The target is a PadR-type transcription regulator domain from the Parcubacteria group. The site considered here spans a group of helices and an adjoining pair of strands.

Target sequence: MNNDHTPLTPAVFHILLALSSEERHGYDIMKQVAKDSNNSVTMGPGTLYGSIKRMIDSGLITEVGTKLGENNKERIYYRLTAKGRKQLGAEINRYSAVVKMVKKSAPQFS

Starting nanobody: QVQLVESGGGLVQAGDSLRLSCAASGRIFDLPLMGWFRQAPGKERERVASITPLPVRTDYADSVKGRFTISRDNAKRTLYLQMNTLKPEDTAVYYCAAFDILGEQYWGQGTQVTVSS

Residues are numbered sequentially along each chain, without an antibody scheme, and all mutations are in the binder. Every structure and every effect on binding is computed by a prediction model, not measured.

What happens if we add three acidic residues to CDR1 and CDR2 with p.Leu31Glu + p.Leu54Asp + p.Arg57Glu? The variant comes out behind in the prediction. Neither it nor the starting design docks reliably, so contacts cannot tell us why. The start remains the parent, our best design so far.

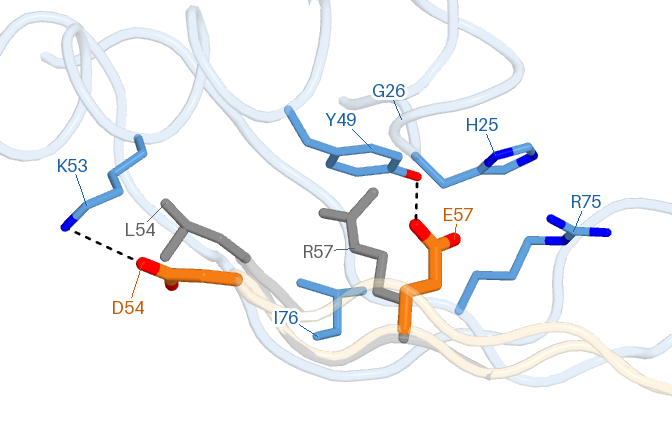
Mutations p.Arg57Glu + p.Leu54Asp, with the old binder overlaid on the new pose, old side chains gray, new ones orange, and target residues including Tyr49, Lys53 and Arg75 blue. Each close-up shows one of several predicted models, with close polar atoms joined by dashes; the text counts only contacts that most of the models share.

Would a positive charge in CDR3, p.Leu102Arg, help? Predicted affinity is lower. Again, neither design has a dependable placement to interpret.

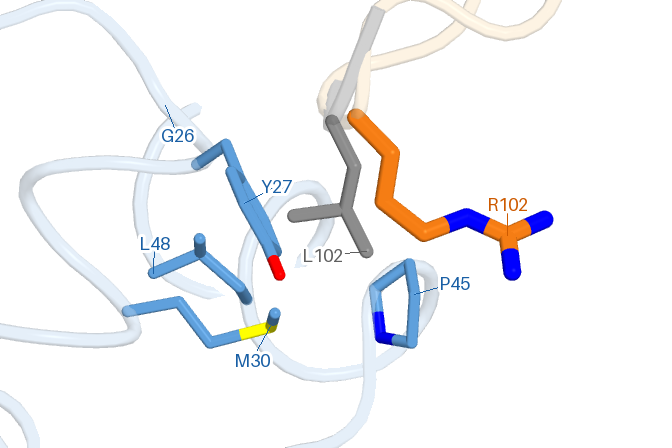
The p.Leu102Arg site with target Tyr27, Met30 and Pro45.

What about moving a side-chain branch in CDR1, with p.Leu33Ile? This step comes out far ahead in the prediction and becomes the parent. The previously unplaced nanobody now settles with its Ile33 against target Glu74, Arg75 and Ile76. A hydrocarbon side chain plausibly suits that isoleucine and the carbon stems of its charged neighbours, though this does not explain why leucine fared so differently.

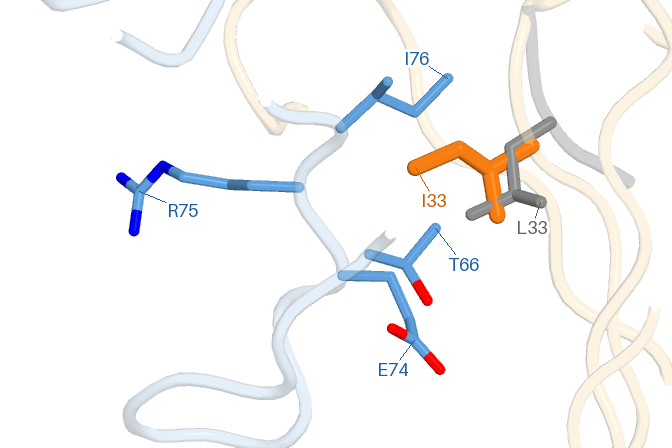
Mutation p.Leu33Ile beside target Thr66, Glu74, Arg75 and Ile76.

How does CDR1 respond to p.Leu31Gly? The mutation is predicted to be strongly deleterious. Binder Leu31 only grazes target Tyr49, yet with glycine the docking becomes uncertain. Perhaps leucine supports the loop's shape, which flexible glycine would loosen.

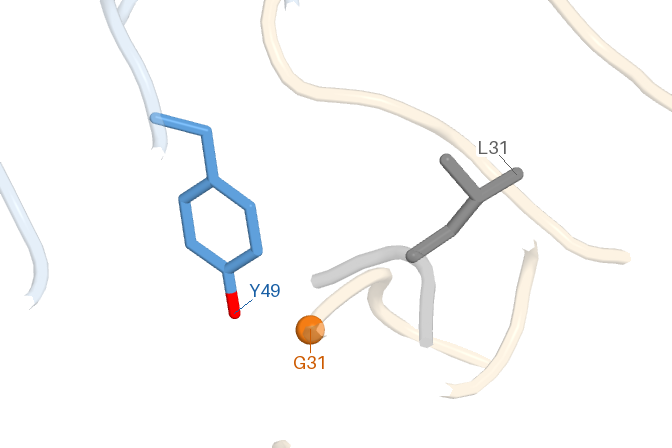
The p.Leu31Gly variant overlaid on the parent's pose, near target Tyr49.

And if we shorten a CDR3 amide with p.Gln105Asn? Predicted affinity drops. Binder Gln105 hydrogen-bonds to the backbone of target Asn71, whereas asparagine merely brushes Asn71, Asn72 and Lys73. Being one carbon shorter, it probably cannot reach.

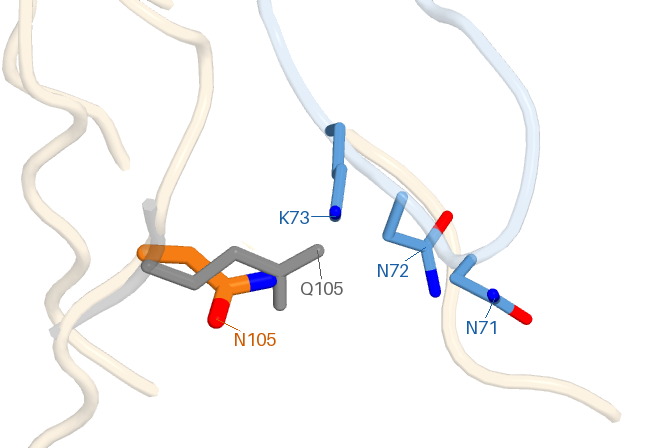
Mutation p.Gln105Asn with target Asn71, Asn72 and Lys73.

Does an aromatic ring suit CDR3, as in p.Ile101Phe? It falls far behind in the prediction. Binder Ile101 nestles among target Gly26, Pro45, Leu48, Tyr49, Ile52 and Tyr78, while the variant cannot be placed reliably. This largely hydrophobic pocket may be too tight for a rigid ring.

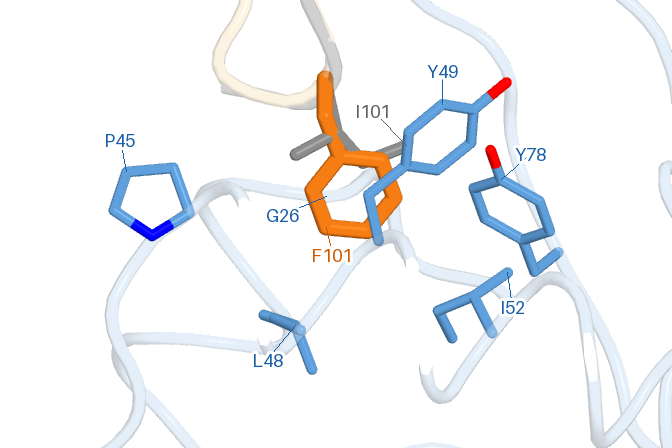
The p.Ile101Phe site amid target Pro45, Leu48, Tyr49, Ile52 and Tyr78.

What if we restore leucine and replace two CDR2 prolines, with p.Ile33Leu + p.Pro53Val + p.Pro55Val? Predicted affinity is much higher, and all three pass into the new parent. Binder Leu33 keeps isoleucine's partners and adds target Thr66. Binder Val55 rests against target Glu63, which proline hardly reached, while Val53, like its predecessor, only skims target Tyr49. Binder Ser50 also gains a hydrogen bond to target Glu74, and binder Thr52 packs against Glu63. Removing the prolines may let CDR2 settle closer, but this step cannot divide the credit.

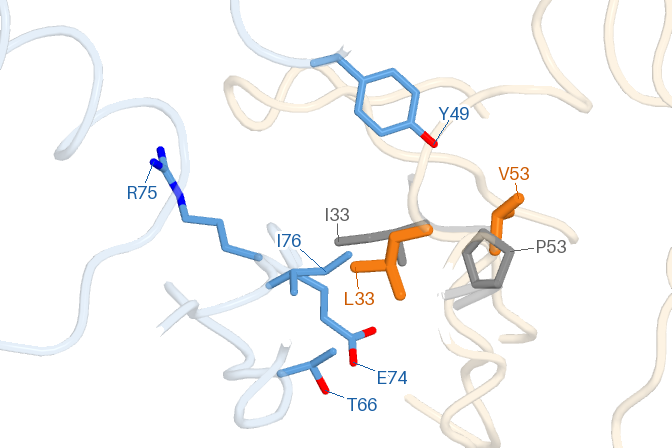
Mutations p.Ile33Leu + p.Pro53Val with target Tyr49, Thr66, Glu74 and Ile76.

How do larger hydrophobic residues fare, in p.Leu31Phe + p.Leu54Met + p.Val55Leu? Together they are predicted to be deleterious. Binder Met54 adds target Ile52 to leucine's Tyr49, Lys53 and Ile56, and binder Leu55 adds Ile56. However, binder Phe31 has no steady partner, the Ser50 bond disappears, and framework Phe37 leaves target Leu68 and Asn72. Bulk near the helices may tilt the nanobody off the strands.

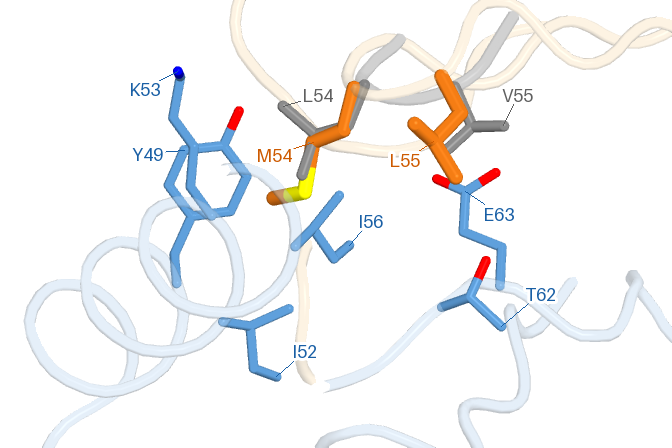
Mutations p.Leu54Met + p.Val55Leu near target Ile52, Ile56 and Glu63.

Does lengthening a CDR1 acid, p.Asp30Glu, matter? It is predicted to be about neutral, and the parent stays. A glancing contact with target Tyr49 becomes a hydrogen bond from the binder's backbone, suggesting that the longer side chain itself adds little.

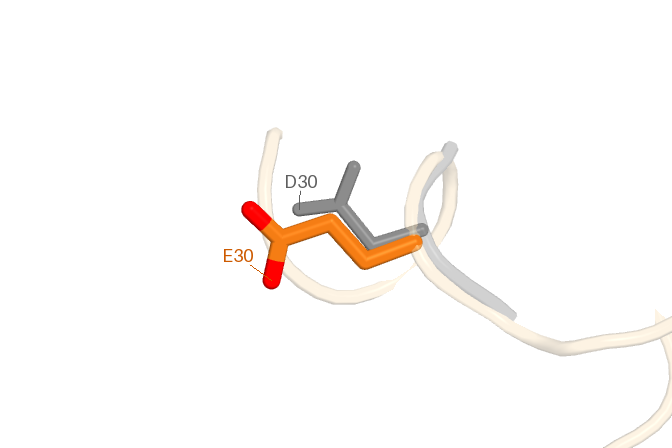
Mutation p.Asp30Glu, with no target residue near enough to draw.

What follows from p.Pro32Phe + p.Leu33Ala + p.Val55Pro? Predicted affinity is far lower, and no trustworthy pose remains. In the parent, these residues meet target Tyr49, the strand surface around Ile76, and Glu63, respectively. Alanine could leave a gap and moving a proline could reshape both loops, but we cannot separate these effects.

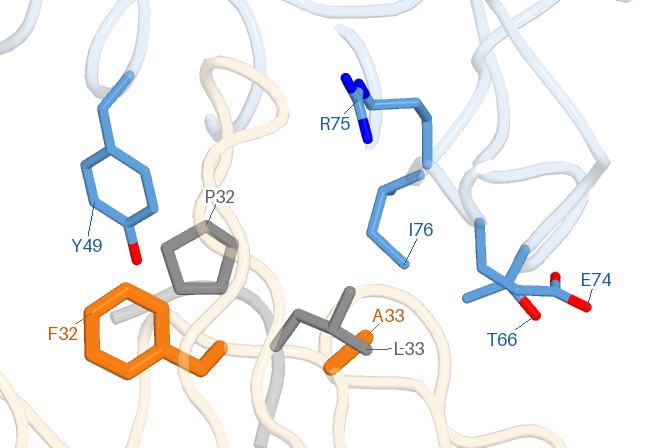
Mutations p.Leu33Ala + p.Pro32Phe with target Tyr49, Glu74 and Ile76.

Suppose we combine a CDR1 ring with two CDR3 amides, p.Asp30Trp + p.Ile101Asn + p.Leu102Asn? The prediction puts this far behind. Binder Trp30 still only grazes target Tyr49. Binder Asn101 trades the pocket packing for a backbone-to-backbone hydrogen bond with target Tyr27, and Asn102 keeps target Pro45 but loses leucine's contacts with Tyr27 and Met30. Small polar groups probably cover this greasy patch poorly.

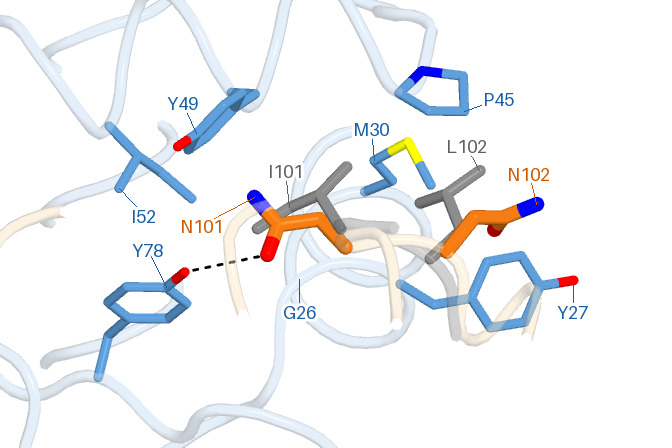
Mutations p.Ile101Asn + p.Leu102Asn among target Tyr27, Met30, Pro45 and Tyr49.

What does p.Leu33Ile do now that CDR2 carries the new valines? This time predicted affinity is lower. Isoleucine loses target Thr66, along with binder Ser50's bond to target Glu74 and Thr52's packing against target Glu63, although framework Arg47 gains packing against Glu74. The same swap was strongly favored alongside the prolines, so the preferred shape appears to depend on CDR2.

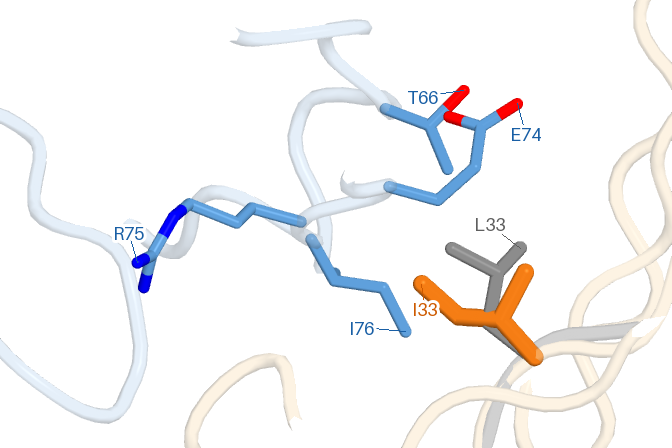
The p.Leu33Ile site facing target Thr66, Glu74, Arg75 and Ile76.

How about stiffening CDR3 with p.Leu102Pro? The step is predicted to be highly deleterious. Proline retains target Tyr27 and Pro45 but loses Met30. Next door, binder Ile101 gains target Gly26 while giving up Pro45 and Ile52, and binder Arg57 loses its bond to the backbone of target Val64. The constrained backbone may draw Ile101 partly out of its pocket.

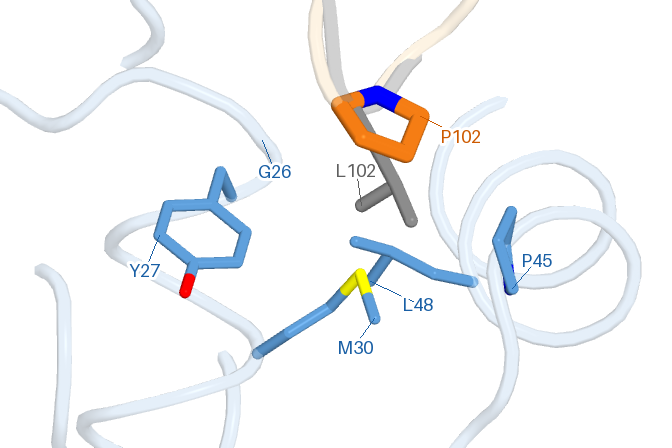
Mutation p.Leu102Pro beside target Tyr27, Met30 and Pro45.

Where would you place p.Pro32Leu + p.Leu33Asn + p.Val55Tyr? It comes out far behind in the prediction, without a reliable docking. Asparagine may be too polar for binder Leu33's place on the target strands, though the changes facing target Tyr49 and Glu63 could also be responsible.

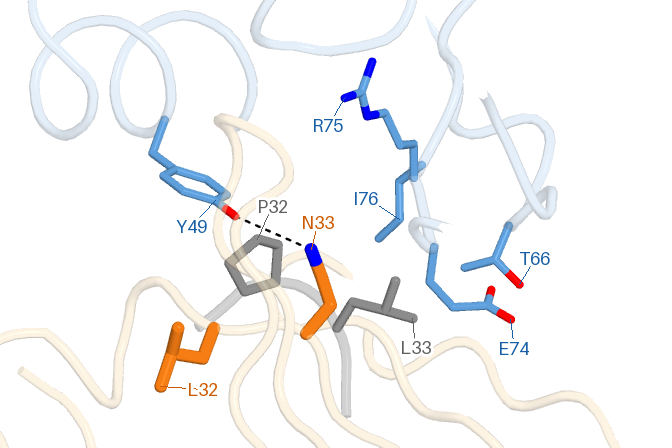
Mutations p.Leu33Asn + p.Pro32Leu near target Tyr49, Thr66 and Ile76.

Is a longer polar residue useful in CDR2, as in p.Ser50Gln? Predicted affinity goes down. Glutamine hydrogen-bonds to target Thr66 instead of Glu74, while binder Leu33 loses target Arg75 and binder Phe37 loses target Leu68 and Asn72. The extra length seems to disturb neighbouring packing.

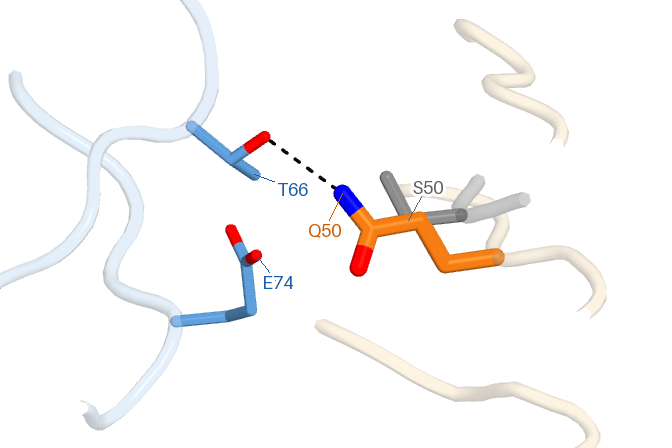
Mutation p.Ser50Gln with target Thr66 and Glu74.

What if we replace the CDR1 proline alone, with p.Pro32Ile? The parent stays ahead in the prediction. Isoleucine keeps target Tyr49 and reaches Ile76, but binder Leu33 loses target Arg75 and Ile76, and binder Phe37 loses target Leu68. The new side chain may be displacing its neighbour.

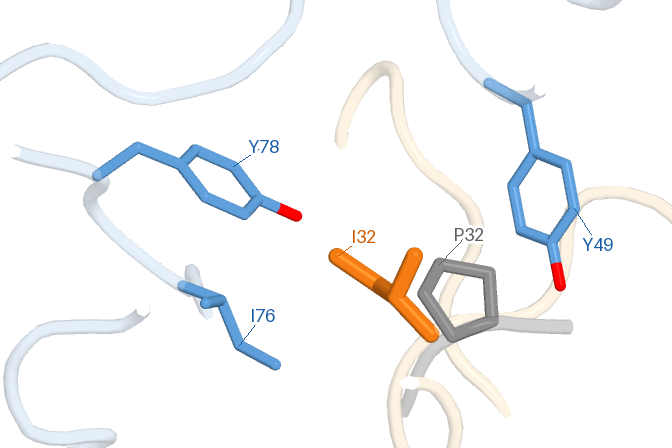
Mutation p.Pro32Ile beside target Tyr49, Ile76 and Tyr78.

Would a positive charge in CDR2, p.Ser50Lys, pay off? It is predicted to be deleterious. Lysine replaces serine's hydrogen bond to target Glu74 with a salt bridge and also bonds to Thr66. Yet binder Leu33 loses target Arg75, Phe37 loses target Leu68, and Thr52 loses its bond to target Glu63. As with glutamine, a long side chain apparently costs more nearby than it gains.

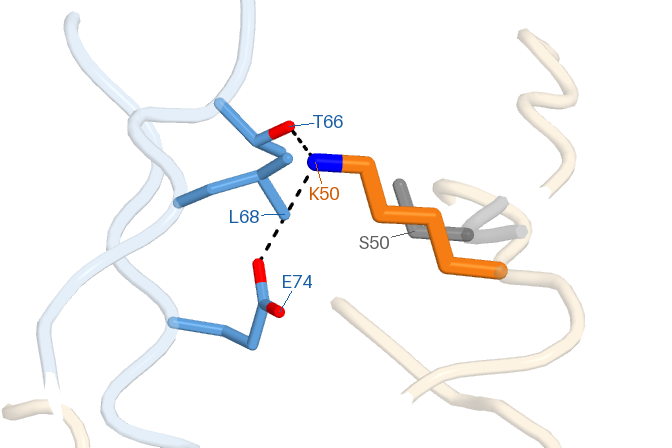
Mutation p.Ser50Lys with target Thr66, Leu68 and Glu74.

The best design overall is the parent made in the seventh step. With Leu33 restored, it differs from the start only by p.Pro53Val + p.Pro55Val, yet it has a confidently modelled interface and much higher predicted affinity.

Final sequence: QVQLVESGGGLVQAGDSLRLSCAASGRIFDLPLMGWFRQAPGKERERVASITVLVVRTDYADSVKGRFTISRDNAKRTLYLQMNTLKPEDTAVYYCAAFDILGEQYWGQGTQVTVSS

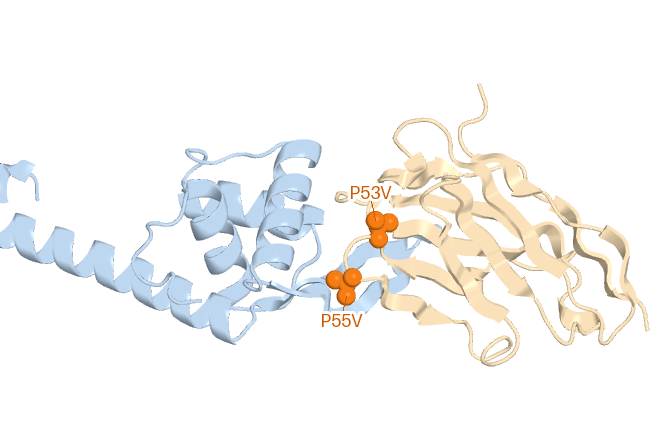
The whole final complex, with the target pale blue, the binder pale orange and the side chains from p.Pro53Val + p.Pro55Val as orange spheres.

What, then, does this target want? On its helices, the predictions favor aliphatic binder residues: Ile101 in the pocket, Leu102 against target Tyr27 and Met30, and Leu54 against target Tyr49, Lys53 and Ile56. On its strands, they favor packing by binder Leu33, Phe37 and Val55, surrounded by polar groups of suitable reach. Binder Ser50 and Arg47 engage target Glu74, Thr52 bonds to target Glu63, and Arg57 and Gln105 bond to the target backbone.

The predictions also favor keeping binder Leu31 and Pro32, and the valine pair over prolines at 53 and 55. They argue against a ring at 101, proline at 102, asparagines at both, a shorter amide at 105 and long side chains at 50. Here an added contact often comes at the expense of its neighbours.